Researcher: What are the two sequences at the start?

Modeller: The target is a bacterial coiled coil domain-containing protein, possibly just one domain of it, and the binder is a nanobody. Numbering is sequential along each chain.
Target: MDKRTEFVEKLSAQMVEWDVQIEQLRDKAEASSAEEKFDYAQTIDALQLKRDQAAKKLQGIAMASEDEWKDMKDGAEQIWSEVKTFFRETIVKTQ
Starting binder: QVQLQESGGGLVQAGGSLRLSCAASGNISLSLSMGWYRQAPGKEREFVAAITASGRIFYADSVKGRFTISRDNAKNTVYLQMNSLKPEDTAVYYCASYFGKYWGQGTQVTVSS

The two are predicted to dock like this:
């Protein structure tokens, strides 16, 4: 498996974990008051936006030329680090 | 910084209608997510209705079926149409956004019997 494929698969696996966390919040919201549902919904919207921004970056890497993707790699790692921290901090505050 | 301004409050007889507006201004980077809250004298502030950036809508049980929330993204304004008003709806109505970080100054709604 080449280096780009390994990188894309690694990042994709992290995105799956983020999707699971979003779905867990949706499940919690189902049993909540209307005000709590609104609070969960705002949190989910923020997480979804970050997750979707990461997905667009990953798609760009998967479609890039060999030279282009290598130049994008450090930027993508930075974005993934920032999104991972955002999810962790946001999930903790919601719990 | 975001600034919220409510308008549309006033005195109305029971059974009447009012339409509240919450206009947002300042550094707005996303579609408006906004909640309406109200506080009567001597009572805790209570949730009324809200709309999220993605367009999901929530109502407190006490107003469901009588109040309708809507949004005009071009104007960064959220509306609360209040129909079949009751004296129990008398309160100062506030809008809030960005997880309660920004609040308006409030608009008085008084429903006479």
């Amino acid at each position: 498996m080449d280096k780009r494929t390994e990188f894309v698969e690694k990042l994709s696996a992290q995105m799956v974990e983020w999707d699971v966390q979003i779905e867990q919040l949706r499940d919690k919201a189902e049993a909540s008051s209307a005000e709590e549902k609104f609070d969960y919904a705002q949190t989910i919207d923020a997480l979804q936006l970050k997750r979707d921004q990461a997905a667009k970056k990953l798609q760009g890497i998967a479609m890039a030329s060999e030279d282009e993707w290598k130049d994008m790699k450090d930027g993508a790692e930075q974005i993934w680090s920032e999104v991972k921290t955002f999810f962790r901090e946001t999930i903790v505050k919601t719990q | 910084q975001v600034q919220l301004q409510e308008s549309g409050g006033g005195l109305v007889q029971a059974g009447g209608s009012l339409r509240l507006s919450c206009a947002a201004s300042g550094n707005i980077s996303l579609s408006l997510s906004m909640g309406w809250y109200r506080q009567a004298p001597g009572k805790e502030r209570e949730f009324v209705a809200a709309i999220t950036a993605s367009g999901r809508i929530f109502y407190a049980d006490s107003v469901k079926g009588r109040f309708t929330i809507s949004r005009d993204n071009a104007k960064n304004t959220v509306y609360l149409q209040m129909n079949s008003l009751k004296p129990e709806d008398t309160a100062v109505y506030y809008c809030a956004s960005y997880f309660g970080k920004y609040w308006g100054q409030g608009t008085q709604v008084t429903v006479s019997s």

Researcher: Where does the binder sit?

Modeller: On a helical face of the target. In the starting model, binder Phe47 (framework), Ala50 and Thr52 (both CDR2) pack on target Phe38. Phe58 (CDR2) packs on target Lys37, Phe38 and Ala41, and Ser54 (CDR2) hydrogen-bonds target Asp45. Phe99 (CDR3) packs on target Gln42 and Thr43. Binder Arg56 (CDR2) lies near target Arg26, a like charge. All structures and binding effects here are computed, and only experiments could confirm them.

Researcher: Trial 1 puts serine in place of Leu30 and isoleucine in place of Leu32 in CDR1, with tryptophan in place of Phe99 and arginine in place of Gly100 in CDR3. Is this set likely to make the binder stickier toward the target?

Modeller: Yes, likely stickier, so all four substitutions enter the current lead. Phe99 packed on target Gln42 and Thr43; Trp99 packs on Gln42 and Ala46 and hydrogen-bonds Thr43. Gly100 had no steady contact, whereas Arg100 forms salt bridges with target Glu35 and Asp39. Opposite charges plausibly help, though the trial can't separate the four. Positions 30 and 32 touch nothing steadily before or after.

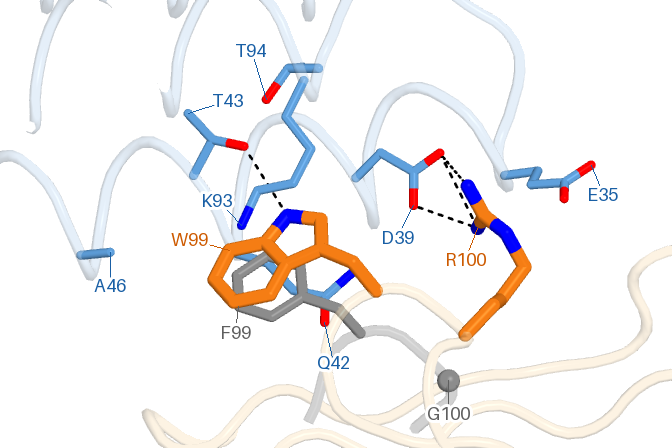
With old side chains gray, new ones orange and target residues blue, tryptophan replaces Phe99 and arginine replaces Gly100 near target Glu35, Asp39, Gln42 and Thr43. The close-ups each come from a single predicted structure, whose polar contacts are dashed; the text counts only contacts that most of the models share.

Researcher: Trial 2 puts threonine in place of Ser33 (CDR1) and isoleucine in place of Phe58. Would this pair disrupt binding to the target?

Modeller: Yes, binding is predicted to be badly disrupted, and the current lead stands. Ser33 packed on target Phe38 and Gln42, and Phe58 on Lys37, Phe38 and Ala41. The model finds no reliable placement for the variant, so there are no new contacts to read. Losing the aromatic ring at 58 may be part of the cause.

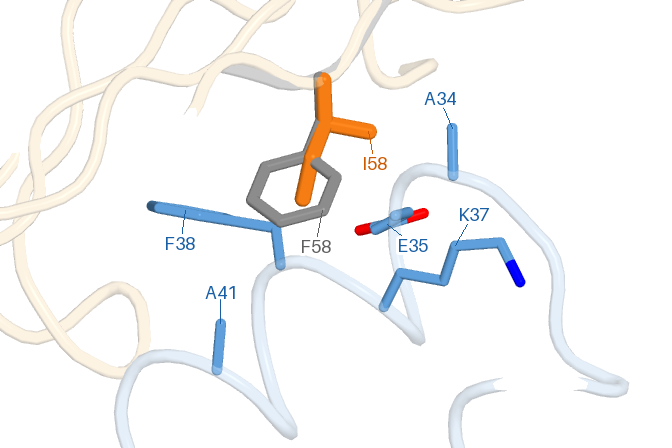
Isoleucine in place of Phe58, laid onto the earlier design's pose, with target Lys37, Phe38 and Ala41.

Researcher: Trial 3 puts arginine in place of Ser33, threonine in place of Ile51, arginine in place of Thr52 and methionine in place of Phe58. Describe the binding consequence.

Modeller: Decline, and a large one by prediction; the current lead is unchanged. Ser33, Thr52 and Phe58 all packed on target Phe38, which Ile51 (CDR2) only grazed. The variant has no trustworthy pose. Two large, charged side chains probably suit the surroundings of a nonpolar ring poorly, but the four changes can't be told apart.

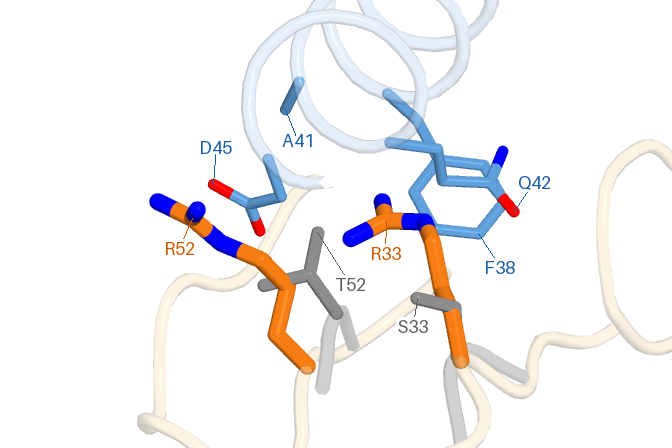
Arginine in place of Thr52 and of Ser33, laid onto the earlier design's pose, with target Phe38, Ala41, Gln42 and Asp45.

Researcher: Trial 4 puts valine in place of Thr52 and asparagine in place of Tyr98 (CDR3). Is this pair likely to make the binder stickier toward the target?

Modeller: Yes, likely stickier, and both substitutions join the current lead. Thr52 packed only on target Phe38; Val52 packs on Phe38, Ala41 and Gln42. Tyr98 had no steady contact, and Asn98 just grazes Gln42. Trp99 also gains packing on target Thr90, while Ser33 loses its packing on Phe38. Valine's nonpolar side chain plausibly suits this patch, although Asn98 may contribute.

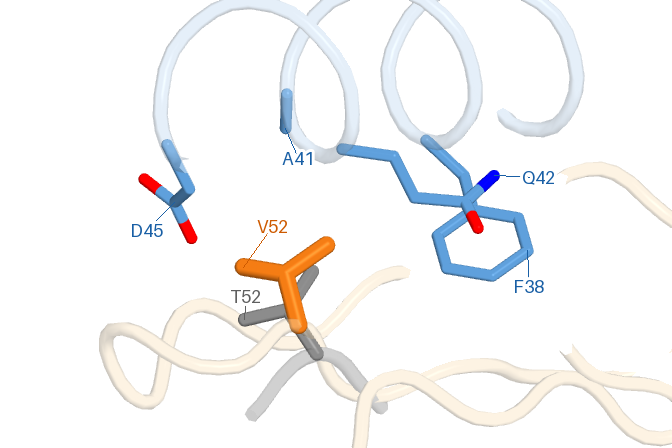
Valine in place of Thr52, with target Phe38, Ala41, Gln42 and Asp45.

Researcher: Trial 5 puts histidine in place of Ile51, arginine in place of Val52 and asparagine in place of Ser54. Would this set disrupt binding to the target?

Modeller: Yes, severe disruption is predicted, and the current lead stays. Val52 had its three packing partners, and Ser54 hydrogen-bonded target Asp45 through both backbone and side chain. With the substitutions, the model can't place the binder dependably. Arginine's size and charge at 52 may be a poor match for Phe38 and Ala41, but no single change is isolated.

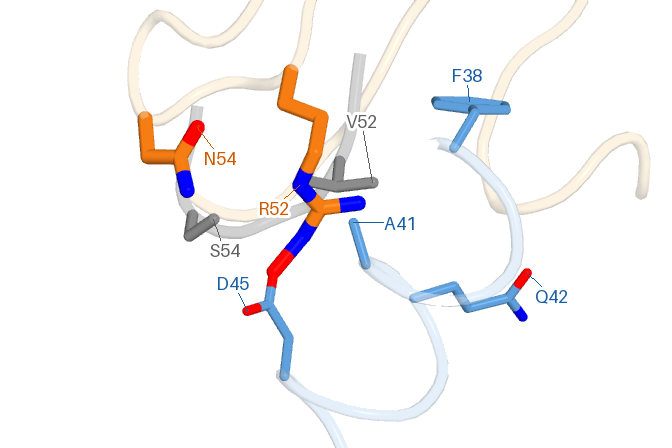
Arginine in place of Val52 and asparagine in place of Ser54, with target Phe38, Ala41, Gln42 and Asp45.

Researcher: Trial 6 puts tyrosine in place of Val52, proline in place of Ala53 (CDR2) and aspartate in place of Ser54. Describe the binding consequence.

Modeller: Decline, again predicted to be large, so nothing carries forward. Val52 packed on target Phe38, Ala41 and Gln42, Ala53 lay lightly against Asp45, and Ser54 hydrogen-bonded Asp45. The new arrangement is unresolved. Asp54 would bring a negative charge towards target Asp45, a likely source of repulsion, though the other two changes could matter as much.

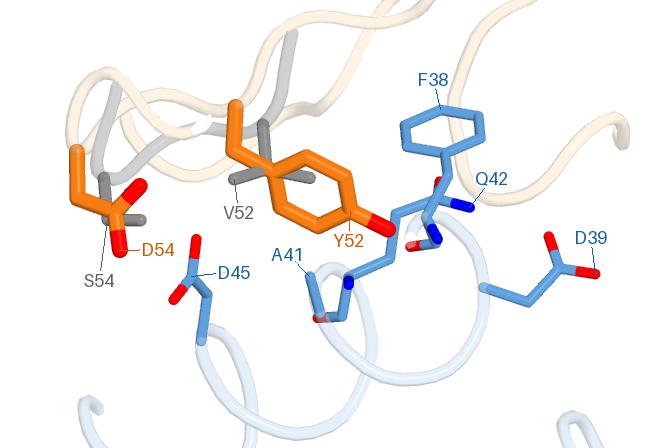
Tyrosine in place of Val52 and aspartate in place of Ser54, laid onto the earlier design's pose, with target Phe38, Ala41, Gln42 and Asp45.

Researcher: Trial 7 puts glycine in place of Ser33, threonine in place of Ser54, glutamate in place of Arg56 and tyrosine in place of Trp99. Is this set likely to make the binder stickier toward the target?

Modeller: No, likely about unchanged, and the current lead is kept. Trp99 packed on target Gln42, Thr43, Ala46, Thr90 and Lys93. Tyr99 packs only on Asp39 and Gln42, but its side chain hydrogen-bonds Gln42 and Thr43. Thr54 keeps a hydrogen bond to Asp45 and packs on it. Positions 33 and 56 make only light contacts either way. The retained aromatic ring and polar contacts may offset the lost packing.

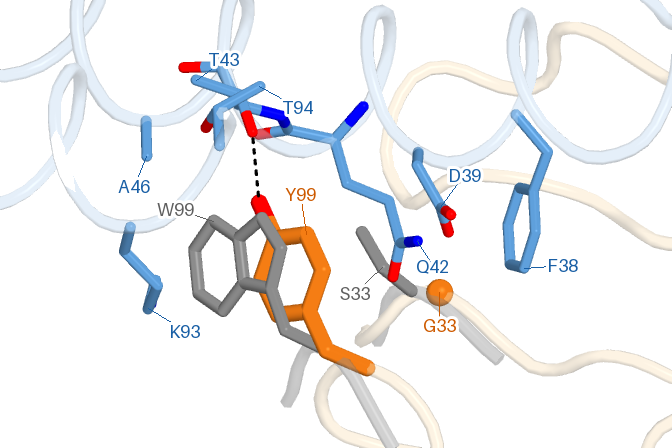
Tyrosine in place of Trp99 and glycine in place of Ser33, with target Asp39, Gln42, Thr43, Ala46 and Lys93.

Researcher: Trial 8 puts arginine in place of Ile51 and tyrosine in place of Arg100. Would this pair disrupt binding to the target?

Modeller: Yes, strong disruption is predicted, and the current lead remains. Arg100 bridged target Glu35 and Asp39; Tyr100 keeps only a hydrogen bond to Asp39. Residue 51 merely grazes Phe38 before and after. Ser33 gains packing on Phe38, but Trp99 loses Thr90. Removing a positive charge beside two acids is a plausible cause, with Arg51 a possible accomplice.

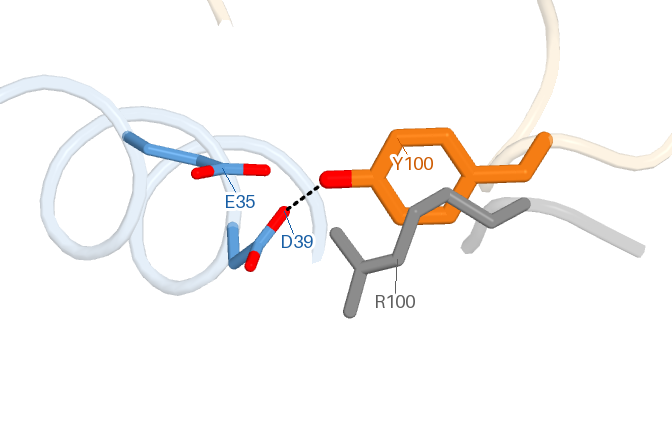
Tyrosine in place of Arg100, with target Glu35 and Asp39.

Researcher: Trial 9 puts leucine in place of Gly35 (CDR1), tyrosine in place of Phe58 and arginine in place of Tyr59 (CDR2). Describe the binding consequence.

Modeller: Decline, a plain one by prediction, and the current lead stands. Gly35 brushed target Phe38, and Leu35 packs on it. Tyr58 keeps all of Phe58's partners and adds Ala34; residue 59 still only brushes Ala34. Binder Tyr37 also gains contacts with Glu35. Against that, Phe47 loses Phe38, and the backbones of Ser54 and Trp99 lose their hydrogen bonds to Asp45 and Gln42. Leucine's bulk at 35 may disturb the fit.

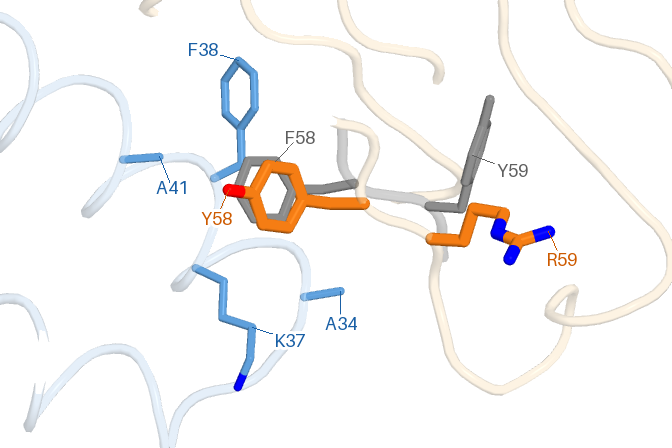
Tyrosine in place of Phe58 and arginine in place of Tyr59, with target Ala34, Lys37, Phe38 and Ala41.

Researcher: Trial 10 puts arginine in place of Gly35, glycine in place of Ala53 and lysine in place of Arg100. Is this set likely to make the binder stickier toward the target?

Modeller: No, likely far less sticky, so the current lead holds. Gly35 had only a light touch on target Phe38, yet Arg35 packs there, bridges Glu35 and Asp39, and hydrogen-bonds Gln42. Lys100 keeps the salt bridge with Glu35 but not Asp39. Position 53 barely changes. Phe47 loses Phe38, and Trp99 loses hydrogen bonds to Gln42 and Thr43. The gains at 35 may cost too much elsewhere, since a large side chain replaces none.

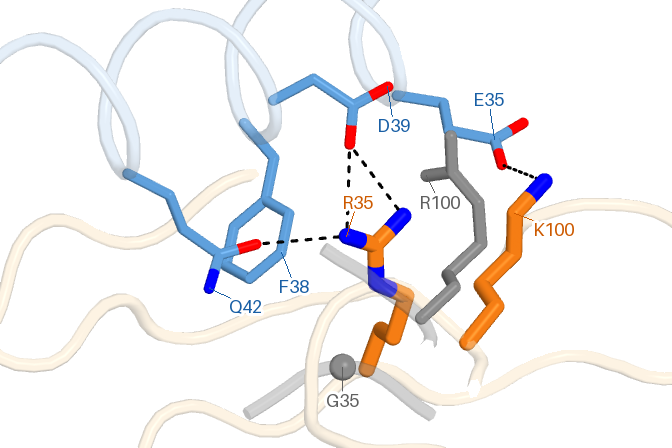
Arginine in place of Gly35 and lysine in place of Arg100, with target Glu35, Phe38, Asp39 and Gln42.

Researcher: Trial 11 puts isoleucine in place of Met34 (CDR1) and aspartate in place of Trp99. Would this pair disrupt binding to the target?

Modeller: Yes, binding is predicted to be disrupted, plainly rather than drastically, and the current lead stays. Trp99's packing and hydrogen bonds vanish, for Asp99 has no steady target contact. Residue 34 only skims Phe38 either way. Ser33 and Asn98 gain hydrogen bonds to target Gln42, evidently not enough to compensate. Losing the large aromatic side chain is the likeliest reason.

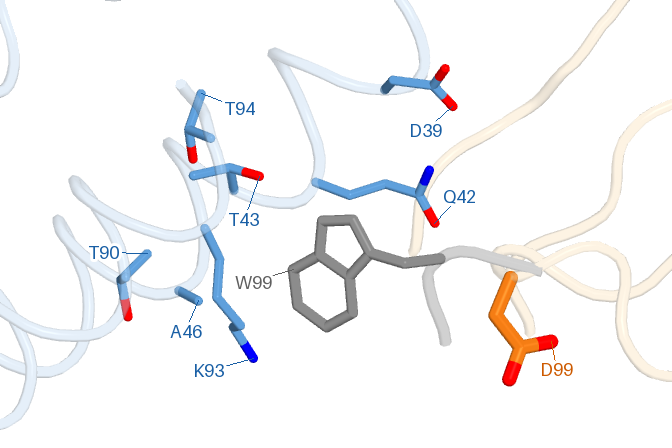
Aspartate in place of Trp99, with target Gln42, Thr43, Ala46, Thr90 and Lys93.

Researcher: Trial 12 puts lysine in place of Gly35, aspartate in place of Ala50 and glutamine in place of Ser54. Describe the binding consequence.

Modeller: Decline, predicted to be large, with the current lead unchanged. Ala50 packed on target Phe38, Gly35 touched it lightly, and Ser54 hydrogen-bonded Asp45. No dependable complex emerges for the variant. A charged aspartate against Phe38 is probably unfavorable, but blame can't be assigned among the three.

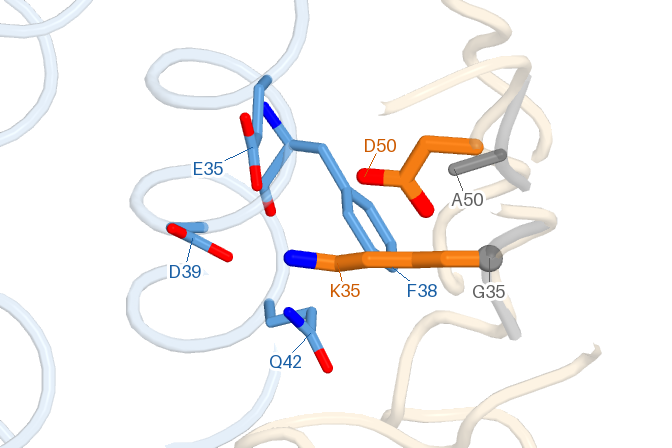
Aspartate in place of Ala50 and lysine in place of Gly35, laid onto the earlier design's pose, with target Glu35, Phe38, Asp39 and Gln42.

Researcher: Trial 13 puts valine in place of Ala50, tyrosine in place of Ala53 and tyrosine in place of Arg100. Is this set likely to make the binder stickier toward the target?

Modeller: No, likely far less sticky, and the current lead remains. Ala50 packed on target Phe38, Ala53 skimmed Asp45, and Arg100 bridged Glu35 and Asp39. The variant's position is too uncertain to interpret. Tyr100 again lacks the positive charge that suits those acids, though the larger residues at 50 and 53 may also contribute.

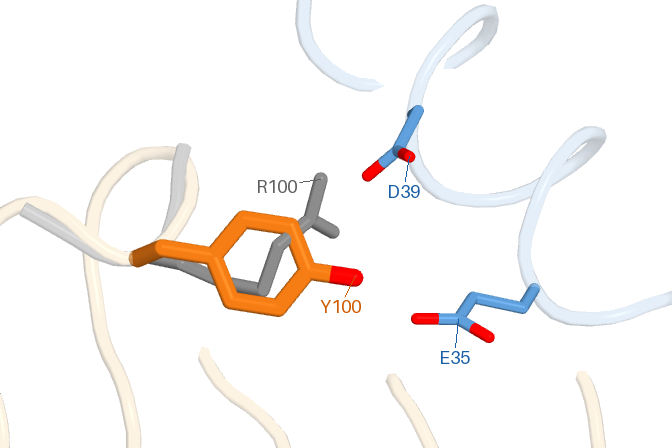
Tyrosine in place of Arg100, laid onto the earlier design's pose, with target Glu35 and Asp39.

Researcher: Trial 14 puts leucine in place of Ser33, leucine in place of Gly35 and arginine in place of Ser54. Would this set disrupt binding to the target?

Modeller: Yes, severe disruption is predicted, and the current lead stands. The binder moves to a different pose. Ser33 and Gly35 had lightly touched target Gln42 and Phe38; Leu33 now packs on Val20, which Leu35 brushes. Ser54's hydrogen bonds to Asp45 give way to Arg54 salt bridges with Glu23 and Asp27. Attraction to those acids may favor the shift, but the set doesn't isolate it.

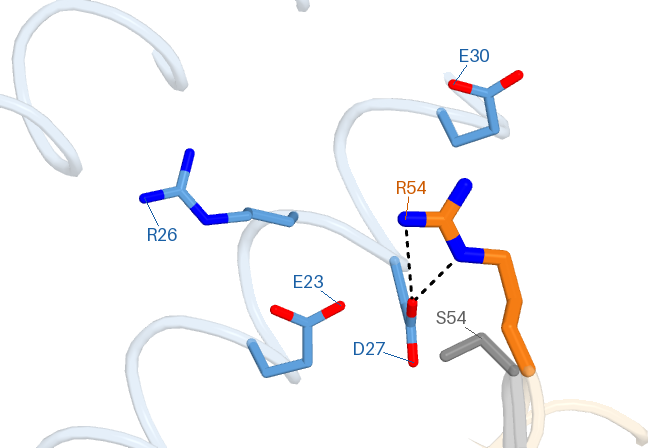
Arginine in place of Ser54, with the old binder laid onto the new pose, near target Glu23, Arg26, Asp27 and Glu30.

Researcher: Trial 15 puts isoleucine in place of Ser31 (CDR1), threonine in place of Met34 and tryptophan in place of Ala53. Describe the binding consequence.

Modeller: Improvement, by prediction, and all three substitutions enter the current lead. Ala53 only grazed target Asp45; Trp53 packs on Leu49 and hydrogen-bonds Asp45 through its backbone. Ile32 gains packing on Asp45 and Ala46, and Ser33 on Phe38. Ile31 has no steady contact, and Thr34 loses Met34's faint one. Trp53's large nonpolar surface probably helps, but credit stays shared.

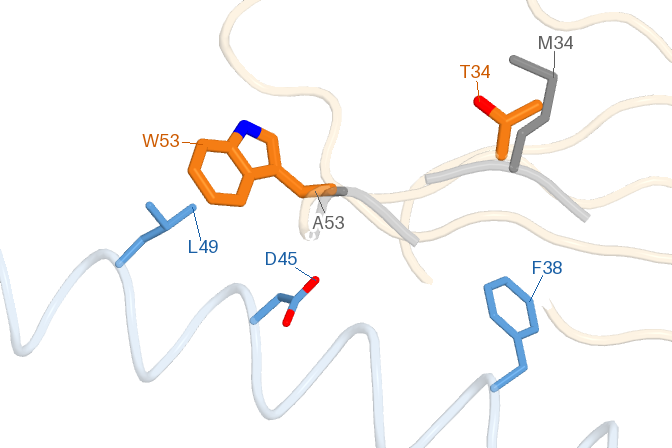
Tryptophan in place of Ala53 and threonine in place of Met34, with target Phe38, Asp45 and Leu49.

Researcher: Trial 16 puts asparagine in place of Gly35 and arginine in place of Ser54. Is this pair likely to make the binder stickier toward the target?

Modeller: No, likely far less sticky, so the current lead is kept. Asn35 packs on target Phe38, which Gly35 only touched. Arg54 keeps the backbone hydrogen bond to Asp45, packs on it and adds a salt bridge with Asp52, but Ser54's side-chain hydrogen bond is gone. Trp53 loses its backbone hydrogen bond to Asp45, and Ile32 swaps packing on Asp45 for Gln42. These mixed contacts don't fully explain so large a drop.

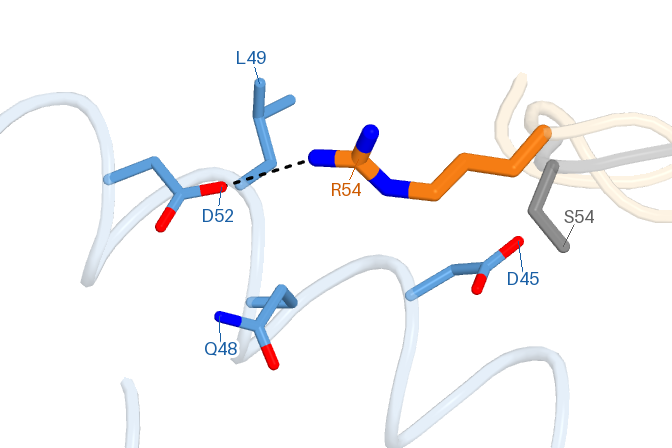
Arginine in place of Ser54, with target Asp45, Gln48, Leu49 and Asp52.

Researcher: Trial 17 puts methionine in place of Trp53 and alanine in place of Asn98. Would this pair disrupt binding to the target?

Modeller: Yes, strong disruption is predicted, and the current lead stays. Met53 still packs on target Leu49 and also on Asp45, but Trp53's backbone hydrogen bond to Asp45 disappears, as does Ile32's packing there. Residue 98 grazes Gln42 in both designs. Losing tryptophan's broad aromatic surface may matter, yet the contacts alone don't account for the size of the fall.

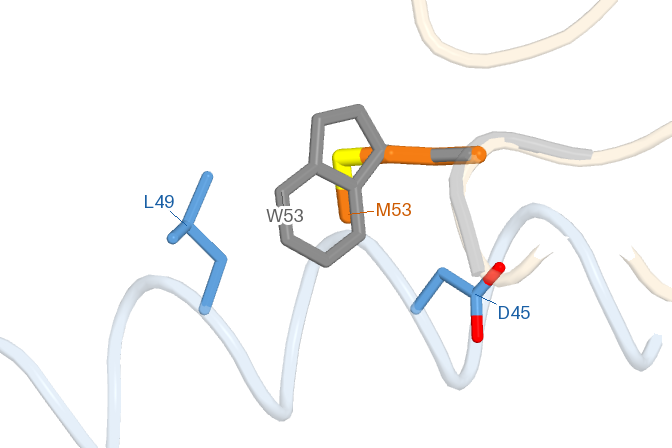
Methionine in place of Trp53, with target Asp45 and Leu49.

Researcher: Trial 18 puts lysine in place of Ser33, threonine in place of Ala50, aspartate in place of Ile51 and alanine in place of Ser54. Describe the binding consequence.

Modeller: Decline, a large one in the predictions, and the current lead is unchanged. Ser33 packed on target Phe38 and Gln42 and hydrogen-bonded Gln42; Ala50 packed on Phe38, Ile51 grazed it, and Ser54 hydrogen-bonded Asp45. The model can't settle the new complex. Ala54 can't supply the side-chain hydrogen bond, one likely loss among four changes.

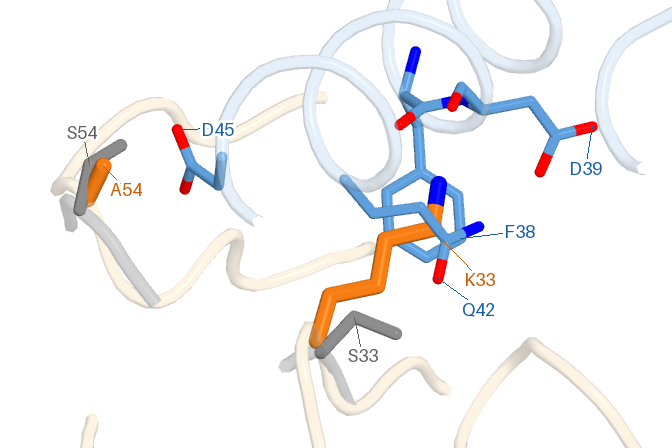
Lysine in place of Ser33 and alanine in place of Ser54, laid onto the earlier design's pose, with target Phe38, Asp39, Gln42 and Asp45.

Researcher: Trial 19 puts glutamine in place of Ile51, phenylalanine in place of Val52, serine in place of Trp99 and lysine in place of Arg100. Is this set likely to make the binder stickier toward the target?

Modeller: No, likely far less sticky, and the current lead stands. Val52 packed on target Phe38, Ala41, Gln42 and Asp45; Trp99 held its broad contacts from Gln42 to Lys93; Arg100 bridged Asp39. No firm pose replaces them. Small, polar Ser99 can't match tryptophan's packing, a probable factor, though the set leaves the others open.

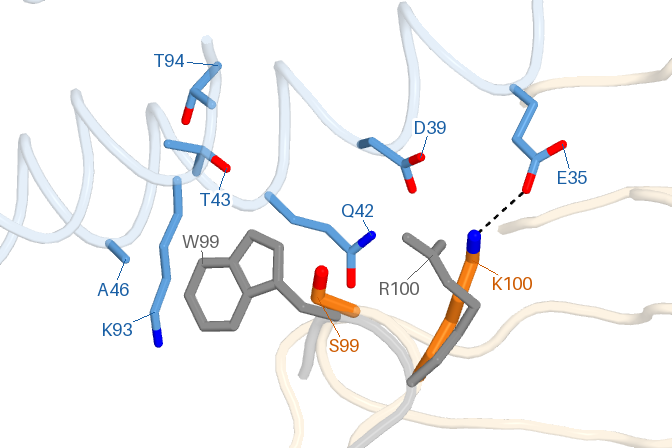
Serine in place of Trp99 and lysine in place of Arg100, with target Asp39, Gln42, Thr43, Ala46 and Lys93.

Researcher: Which design is best overall?

Modeller: The lead from trial 15, predicted to bind far better than the starting design, with a confidently modelled interface.
Final binder: QVQLQESGGGLVQAGGSLRLSCAASGNISSIISTGWYRQAPGKEREFVAAIVWSGRIFYADSVKGRFTISRDNAKNTVYLQMNSLKPEDTAVYYCASNWRKYWGQGTQVTVSS

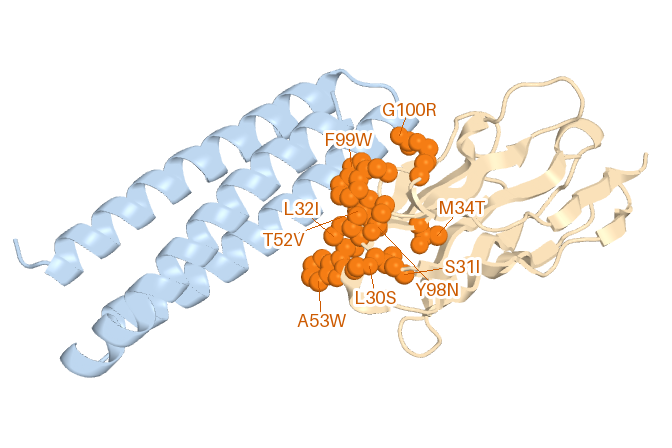
The whole final complex, with the target pale blue, the binder pale orange and the side chains that differ from the start shown as orange spheres.

Researcher: What does this target want from a binder?

Modeller: The predictions favor a mostly nonpolar core around target Phe38, edged by matched polar and charged contacts. Binder Phe47, never varied, packs there. Position 58 favors an aromatic: isoleucine and methionine appear in failed sets, while tyrosine keeps the packing within a weaker one. Position 52 favors compact, nonpolar valine; arginine, tyrosine and phenylalanine all sit in losing sets.

At 99, a large aromatic is favored to reach target Gln42, Thr43 and Ala46. Tyrosine is tolerated in one combination, while aspartate and serine accompany losses. At 100, arginine suits the acids Glu35 and Asp39; both sets with tyrosine and both with lysine do worse. At 53, tryptophan reaches Leu49, and its replacement by methionine accompanies a large loss.

Position 54 favors a small hydroxyl side chain facing target Asp45: serine works and threonine is tolerated, but aspartate, asparagine, glutamine, alanine and arginine all fall in losing sets. Keep 35 as glycine and 50 as alanine, since every larger replacement tried there accompanies a decline. Keep Ile51 too, and avoid bulk or charge at 33, where serine works and glycine is tolerated. Most of these changes came in groups, so they are cautions rather than isolated effects. An added contact is no guarantee either: new salt bridges at 35 and 54 came with predicted losses.